An aspartate on a strand of cathepsin B from Hexamita inflata placed a negative charge among the hydrophobic and aromatic side chains of the site examined here. The binder was a nanobody, and every binding outcome below is a prediction drawn from modelled complexes, with neither structures nor affinities measured.

Target sequence: MKEYNEISYQDMPVNEMQQALVKGPITAVFNVYEDFMFYTGGIYEHVYGQLLDYHRAEVVGYDEEAGVEYWKIKLSFGPDFGEKGFVKIAKGQNECQIESYAISYDV

Starting nanobody: EVQLVESGGGLVQAGGSLRLSCVASGIILKNRLLAWYRQPPGNERDWVATIARDFLKYADSVKGRFTVSRDNAKNTLYLQMNSLEPEDTATYYCWDARDDIWGQGTLVTVSS

Modelled complex:
């Protein structure tokens, strides 16, 4: 039986999330607003609608497009949601609190 | 233990109706974003319907025929399926977005 160590951060600095991703995907909890349900692609930022709930999802990486940084998130909404089941959420501005409730596990 | 358990599936002829239930234990469904998905034989899971508070959204393929609802007193999510078509044949799953919990599914077969 393999032991797992949970490392939990509240208000985790972006640097620490990036470092954790070197070891593998990390879990984050983000706010799901009404406008998120209409996301089809691109870098998401919340602009309208009420908070519907939270979603625990897997951050699998980060990158930049045209000077805008983002987290790449694997969703459980199905392969037809967003970009083949992934969403890009703006990085560095605590968008939807994505940088406030991240969890990584040491194996 | 947290569980979502679907029921109400079965064989039904085209044009018929079924009501699916998803009973939750270990969590309270009130104020959660909940959804129904379906997986046709040999295909990927497709989104069907979402409910969160007063927000409702349906896939185009089921709009006007399916209704999602929640009974908070019974801690149960429902999917009322009317005017069923053979392409609605699938295993239907309920899903809780907050904790990413899936049920085990209930099979719906629509005969022509």
């Amino acid at each position: 039986m393999k032991e797992y160590n949970e490392i939990s951060y509240q208000d985790m600095p972006v640097n620490e999330m990036q470092q954790a991703l070197v070891k593998g995907p990390i879990t984050a909890v983000f706010n799901v607003y009404e406008d998120f349900m209409f996301y089809t692609g691109g870098i998401y930022e919340h602009v309208y609608g009420q908070l519907l709930d939270y979603h625990r999802a897997e951050v699998v990486g980060y990158d930049e497009e045209a000077g805008v940084e983002y987290w790449k998130i694997k969703l459980s909404f199905g392969p037809d949601f967003g970009e083949k089941g992934f969403v890009k959420i703006a990085k560095g501005q605590n968008e939807c609190q994505i940088e406030s409730y991240a969890i990584s596990y040491d194996v | 233990e947290v569980q979502l358990v679907e029921s109400g599936g079965g064989l039904v002829q085209a044009g018929g109706s079924l009501r699916l239930s998803c009973v939750a234990s270990g969590i309270i469904l009130k104020n959660r974003l909940l959804a129904w998905y379906r997986q046709p034989p040999g295909n990927e899971r497709d989104w069907v319907a979402t409910i969160a508070r007063d927000f409702l959204k349906y896939a185009d393929s089921v709009k006007g025929r399916f209704t999602v609802s929640r009974d908070n007193a019974k801690n149960t999510l429902y999917l009322q399926m009317n005017s069923l078509e053979p392409e609605d044949t699938a295993t239907y799953y309920c899903w809780d977005a907050r904790d990413d919990i899936w049920g085990q599914g209930t099979l719906v077969t629509v005969s022509s």

Numbering runs sequentially along each chain rather than by an antibody scheme, and residues are the binder's unless assigned to the target. Each variant was built on and compared with the reference, the best design up to that point.

The first variant changed Leu33 to Ala and Phe55 to Thr. Leu33, in CDR1, had packed against target Val32, Leu52 and Asp53, and Phe55, in CDR2, against target Glu34, Met37, Phe38 and Leu52. Modelled with the target, the variant was seemingly a far weaker binder. No reliable pose emerged, plausibly because both smaller side chains left hydrophobic surface uncovered.

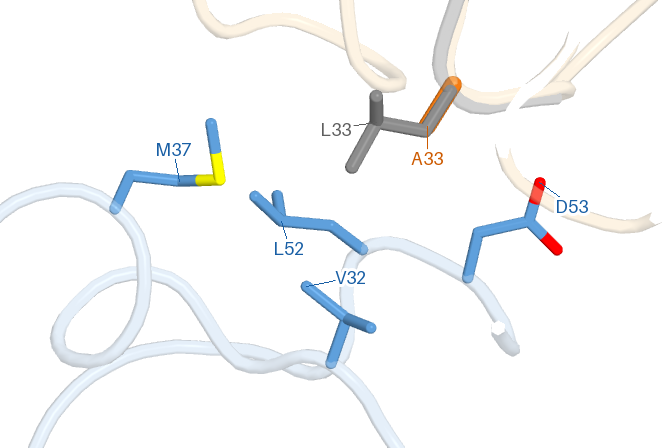
Leu33 to Ala, overlaid on the reference pose near target Val32, Met37, Leu52 and Asp53, with the old side chain gray, the new orange and the target blue. These views use one predicted model apiece and draw its polar contacts as dashes; a bond that most other predictions lack is treated as absent in the text.

Arg32 to Tyr was paired with Asp99 to Asn. Arg32, in CDR1, had only grazed target Asp53, as Asp99, in CDR3, had grazed target Arg56. Per the model, the pair probably impaired recognition severely. The complex could not be placed with confidence. Each mutation removed a charge near an opposite one, but such marginal contacts hardly explained the loss.

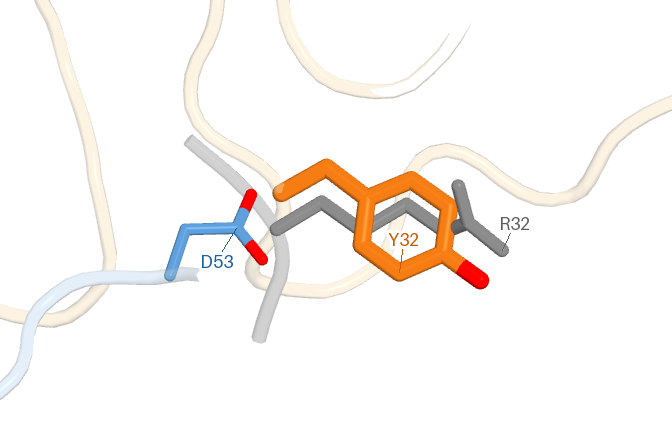
Arg32 to Tyr beside target Asp53.

Leu33 to Asp came with Trp95 to Phe, altering the CDR1 leucine and a CDR3 ring that lay against target His55, Ser76 and Phe77. The predicted effect on binding was a large reduction. The pose was left uncertain. A carboxylate beside target Asp53 would be expected to repel it, and phenylalanine offers less packing surface than tryptophan.

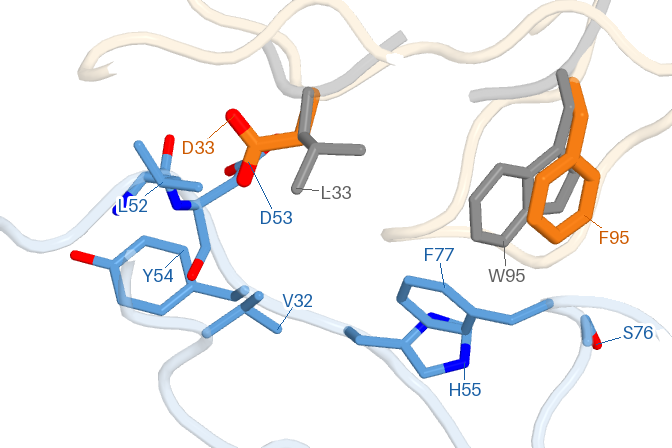
Leu33 to Asp and Trp95 to Phe, overlaid on the reference pose near target Val32, Leu52 to His55, Ser76 and Phe77.

Arg32 to Asp and Asp100 to Leu changed the arginine near target Asp53 and a CDR3 residue hydrogen-bonded to target Ser76. Scoring suggested much poorer binding, and no dependable pose was found. Like charges may have clashed at position 32, while a leucine side chain cannot form a hydrogen bond.

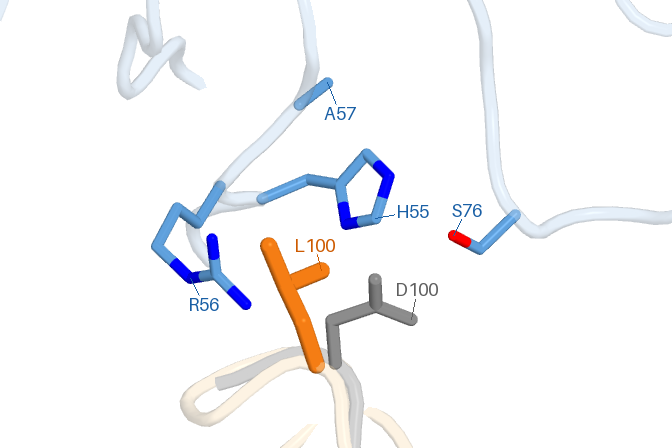
Asp100 to Leu, overlaid on the reference pose near target His55, Arg56, Ala57 and Ser76.

Ala97 to Asn was combined with Asp99 to Glu, both in CDR3. Ala97 had bonded to target His55 through its backbone, and Asp99 had skirted target Arg56. In the modelled complex, this variant was seemingly a stronger binder, and it became the reference. Asn97 hydrogen-bonded to target Asp53, His55 and the backbone of Tyr54, whereas Glu99 remained peripheral. Leu33 shifted from target Leu52 to Met37, Asp54 gained a bond to target Gln50, and Asp96 no longer lay close to target Asp53. An amide, both donor and acceptor, plausibly suited this polar strand, although neither mutation was tested alone.

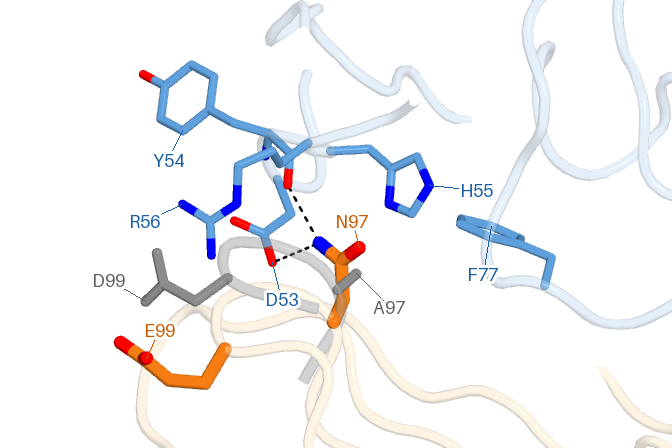
Ala97 to Asn and Asp99 to Glu, with target Asp53 to Arg56 and Phe77.

Arg32 to Trp and Arg98 to His replaced two arginines near target Asp53, of which Arg98, in CDR3, formed a salt bridge to it. According to the model, recognition was probably greatly impaired. Both rings packed on target Asp53, and His98 also hydrogen-bonded to it and touched target Tyr54. Framework Tyr37 moved its backbone partner from target Phe77 to Ser76. A largely neutral histidine was presumably a poor substitute for the charged arginine.

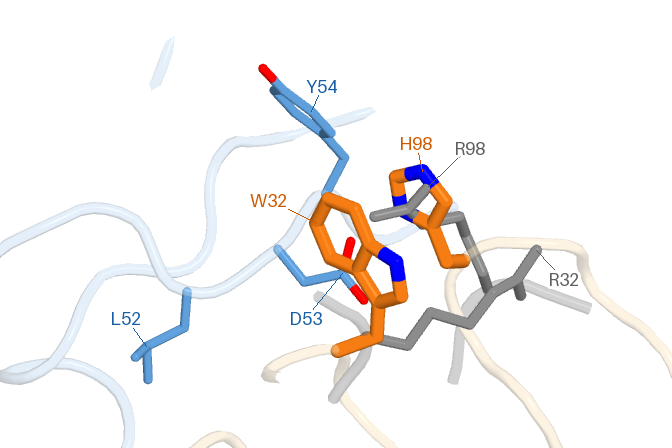
Arg98 to His and Arg32 to Trp, with target Leu52, Asp53 and Tyr54.

Arg98 to His was next paired with Asn31 to Asp, at a CDR1 position that brushed target Leu52 and Asp53. Judged against the reference, the computed effect on binding was a reduction. His98 again traded the salt bridge for a hydrogen bond and packing, while Asp31 stayed at the fringe. The lost ion pair was a likely cause, though added negative charge near target Asp53 may have contributed.

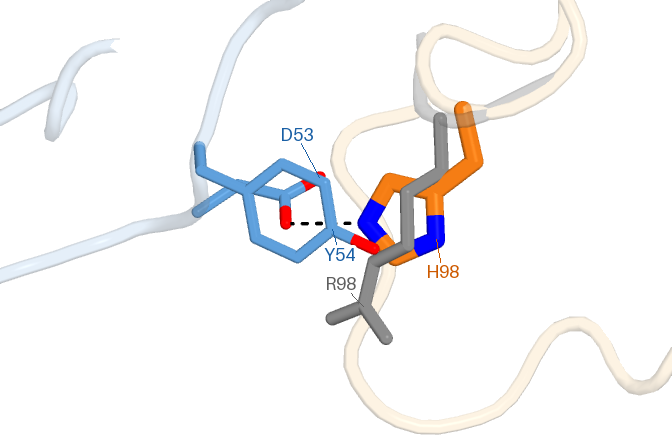
Arg98 to His, with target Asp53 and Tyr54.

Arg32 to Trp was then joined by Lys57 to Leu in CDR2. In the reference, Lys57 bonded to the backbone of target Met37 and rested on target Phe38. The prediction pointed to poorer binding. Leu57 packed on both helix residues and Trp32 on target Asp53, but Leu33 lost touch with target Met37. The added packing apparently did not repay the lost hydrogen bond and positive charges.

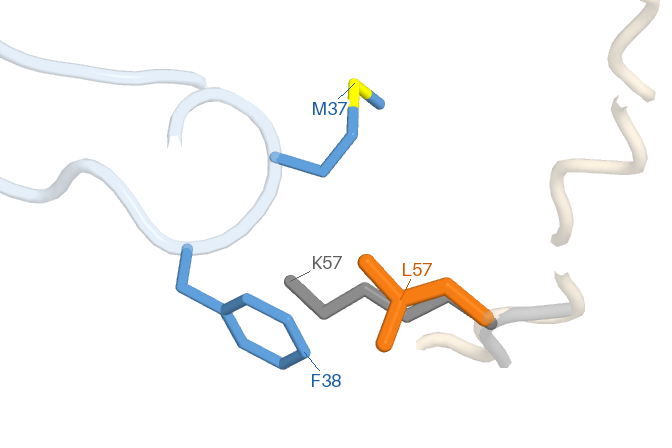
Lys57 to Leu, with target Met37 and Phe38.

The peripheral mutation Asn31 to Asp was combined with Asp54 to Ser. Asp54, in CDR2, had hydrogen-bonded to target Gln50 while lying near the like-charged target Glu34. As modelled, the variant appeared to be a much weaker binder. Ser54 made no lasting contact, and Asp31 only brushed target Leu52. The bond to target Gln50 may have been worth more than relief from the repulsion.

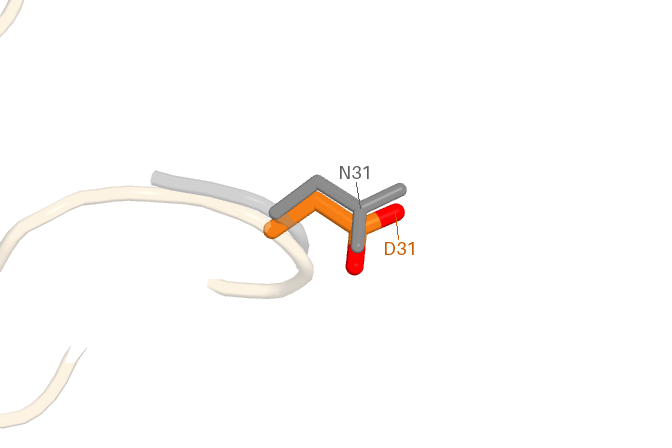
Asn31 to Asp, with no target residue close enough to be drawn.

Leu33 to Phe accompanied Asn97 to Ile. Leu33 now sat against target Met37, Asp53 and Phe77, and Asn97 held its hydrogen bonds along the target strand. Per the model, these mutations probably damaged recognition heavily. Phe33 additionally reached target Leu52, and Ile97 packed on target Val32, Asp53, His55 and Phe77, bonding only through its backbone. Asp54 lost target Gln50, and Phe55 lost target Phe38. The extra bulk may have displaced CDR2 while leaving polar groups unsatisfied.

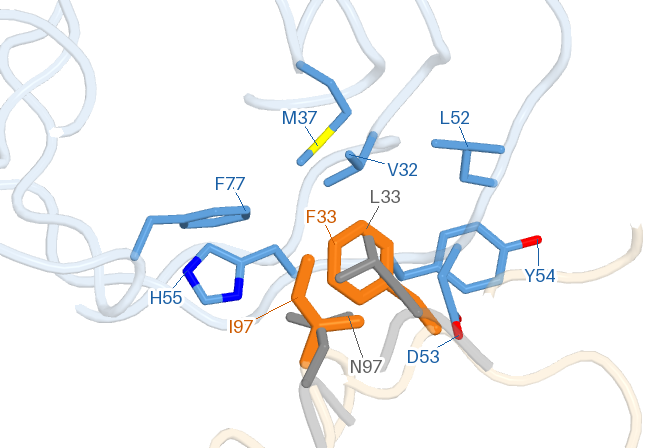
Leu33 to Phe and Asn97 to Ile, with target Val32, Met37, Leu52 to His55 and Phe77.

Arg32 to Leu was made with Arg53 to Lys, at a CDR2 position that only skimmed target Gln50, Leu51 and Leu52. The predicted effect was a reduction in binding. Lys53 gained a hydrogen bond to the backbone of target Leu51, and Leu32 remained marginal. The contacts did not explain the decline, although a positive charge had been removed near target Asp53.

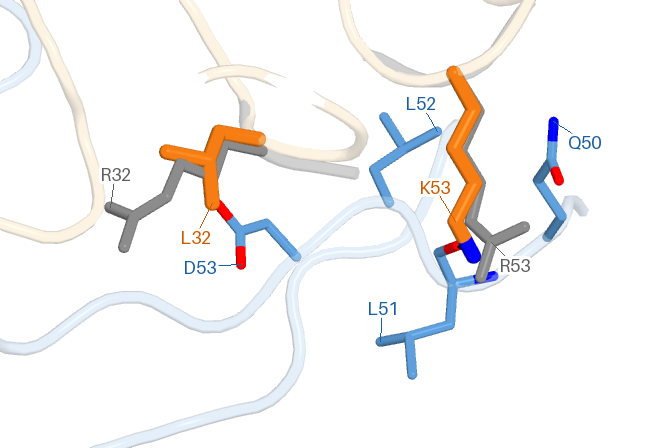
Arg53 to Lys and Arg32 to Leu, with target Gln50 to Asp53.

Leu33 to Met and Asn97 to Val revisited the packing leucine and the hydrogen-bonding asparagine. Scoring suggested weaker binding. Met33 extended to target Val32 and Leu52, while Val97 touched only target His55, and Lys57 lost its bond to target Met37. As with isoleucine, broader hydrophobic contact seemed not to replace the amide's hydrogen bonds.

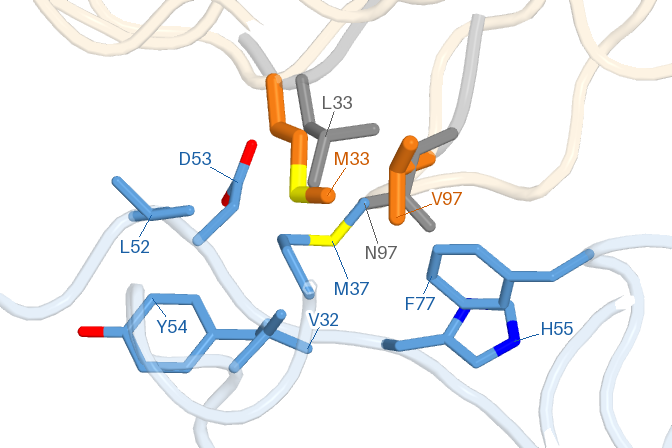
Leu33 to Met and Asn97 to Val, with target Val32, Met37, Leu52 to His55 and Phe77.

Arg53 to Gly and Arg98 to Tyr altered the lightly engaged CDR2 arginine and the salt-bridging one in CDR3. The modelled variant was seemingly a far weaker binder. Gly53 made no persistent contact, Tyr98 merely lay against target Tyr54, and Asp54 lost its bond to target Gln50. The missing salt bridge probably mattered, and glycine may also have loosened CDR2.

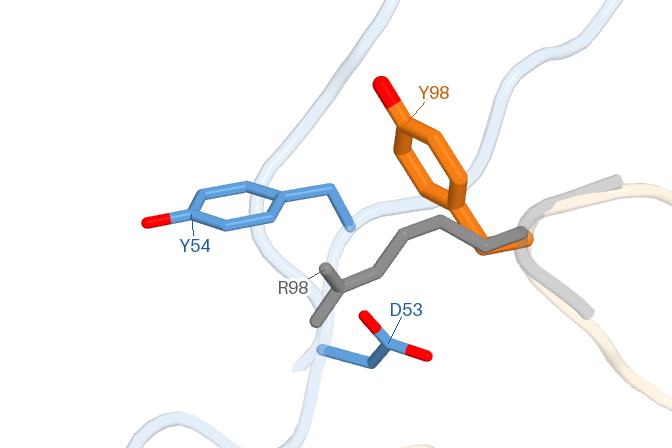
Arg98 to Tyr, with target Asp53 and Tyr54.

Arg32 to Lys and Asn97 to Tyr changed two neighbours of target Asp53, the first barely in contact and the second hydrogen-bonded to it. The model indicated that recognition was probably badly impaired, and it yielded no trustworthy pose. Since lysine preserved the charge, a large ring in the amide's place was the likelier cause.

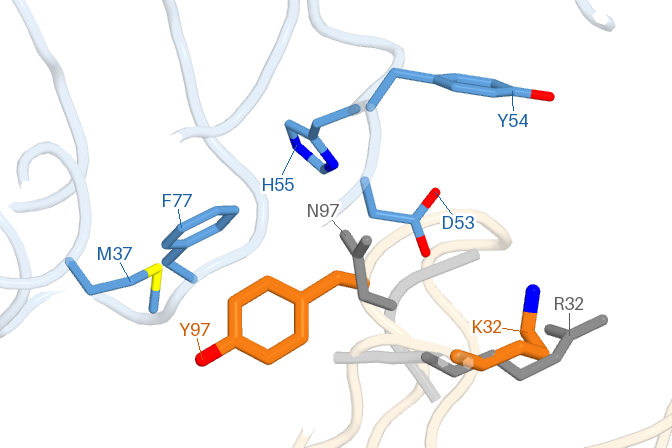
Asn97 to Tyr and Arg32 to Lys, with target Met37, Asp53 to His55 and Phe77.

Asn97 to Tyr was also paired with Phe55 to Tyr, adding a hydroxyl to the ring that covered target Glu34, Met37, Phe38 and Leu52. The computed effect on binding was a steep reduction, again without a settled pose. Tyr97 was common to both variants and may have sufficed, so tolerance of the hydroxyl remained unknown.

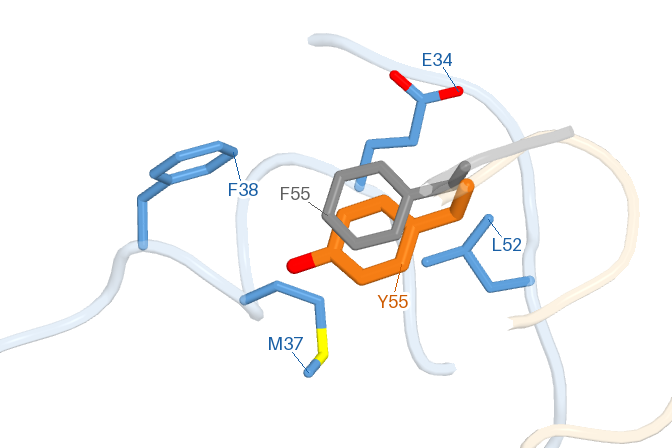
Phe55 to Tyr, overlaid on the reference pose near target Glu34, Met37, Phe38 and Leu52.

Arg53 to Lys was combined with Leu56 to Ile, both in CDR2. Arg53 had skimmed target Gln50 to Leu52, and Leu56 had no stable contact. Scoring suggested better binding, and the variant became the reference. Lys53 again bonded to the backbone of target Leu51, while Ile56 made no steady contact. That bond may have helped, but it had also formed in the poorer Leu32 variant, so either Leu32 had masked its benefit or Ile56 contributed indirectly.

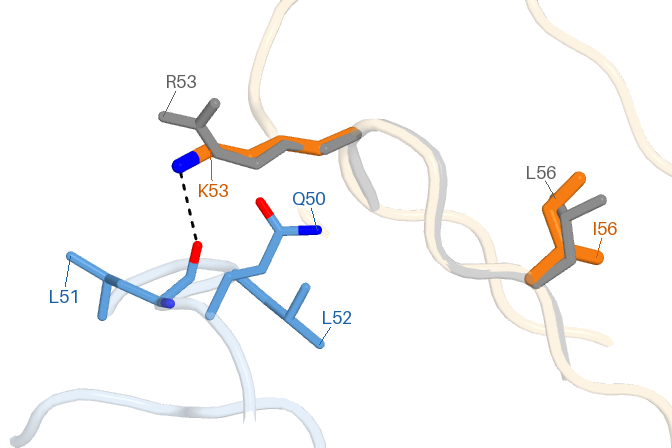
Arg53 to Lys and Leu56 to Ile, with target Gln50, Leu51 and Leu52.

This variant was the best overall, with a confidently modelled interface and predicted binding far better than the start. It carried Arg53 to Lys, Leu56 to Ile, Ala97 to Asn and Asp99 to Glu.

Final nanobody: EVQLVESGGGLVQAGGSLRLSCVASGIILKNRLLAWYRQPPGNERDWVATIAKDFIKYADSVKGRFTVSRDNAKNTLYLQMNSLEPEDTATYYCWDNREDIWGQGTLVTVSS

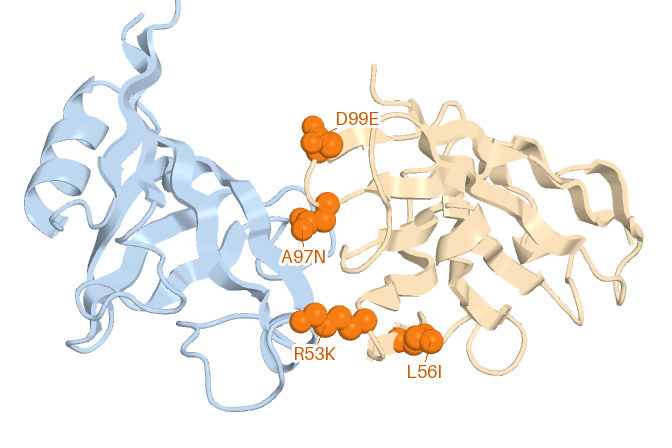
The final complex, with the target pale blue, the binder pale orange and the side chains that differ from the start as orange spheres.

Although mutations always came in pairs, the predictions favored a consistent treatment of target Asp53 and its strand: an arginine at binder position 98 for the salt bridge, a small amide at 97 for hydrogen bonds, and a leucine at 33 for packing. Around this centre, the preferred design kept aromatic rings, Phe55 on the target helix and Leu52, and Trp95 on target Ser76 and Phe77. Its polar anchors were Asp54 to target Gln50, and Lys53, Lys57 and Tyr37 to the backbones of target Leu51, Met37 and Phe77, respectively. Arg32 appeared worth retaining despite its slight contact, since every variant replacing it fared worse. The predictions disfavored new acidic groups near target Asp53, smaller side chains at the hydrophobic contacts, and extra packing gained at the expense of a salt bridge or hydrogen bond.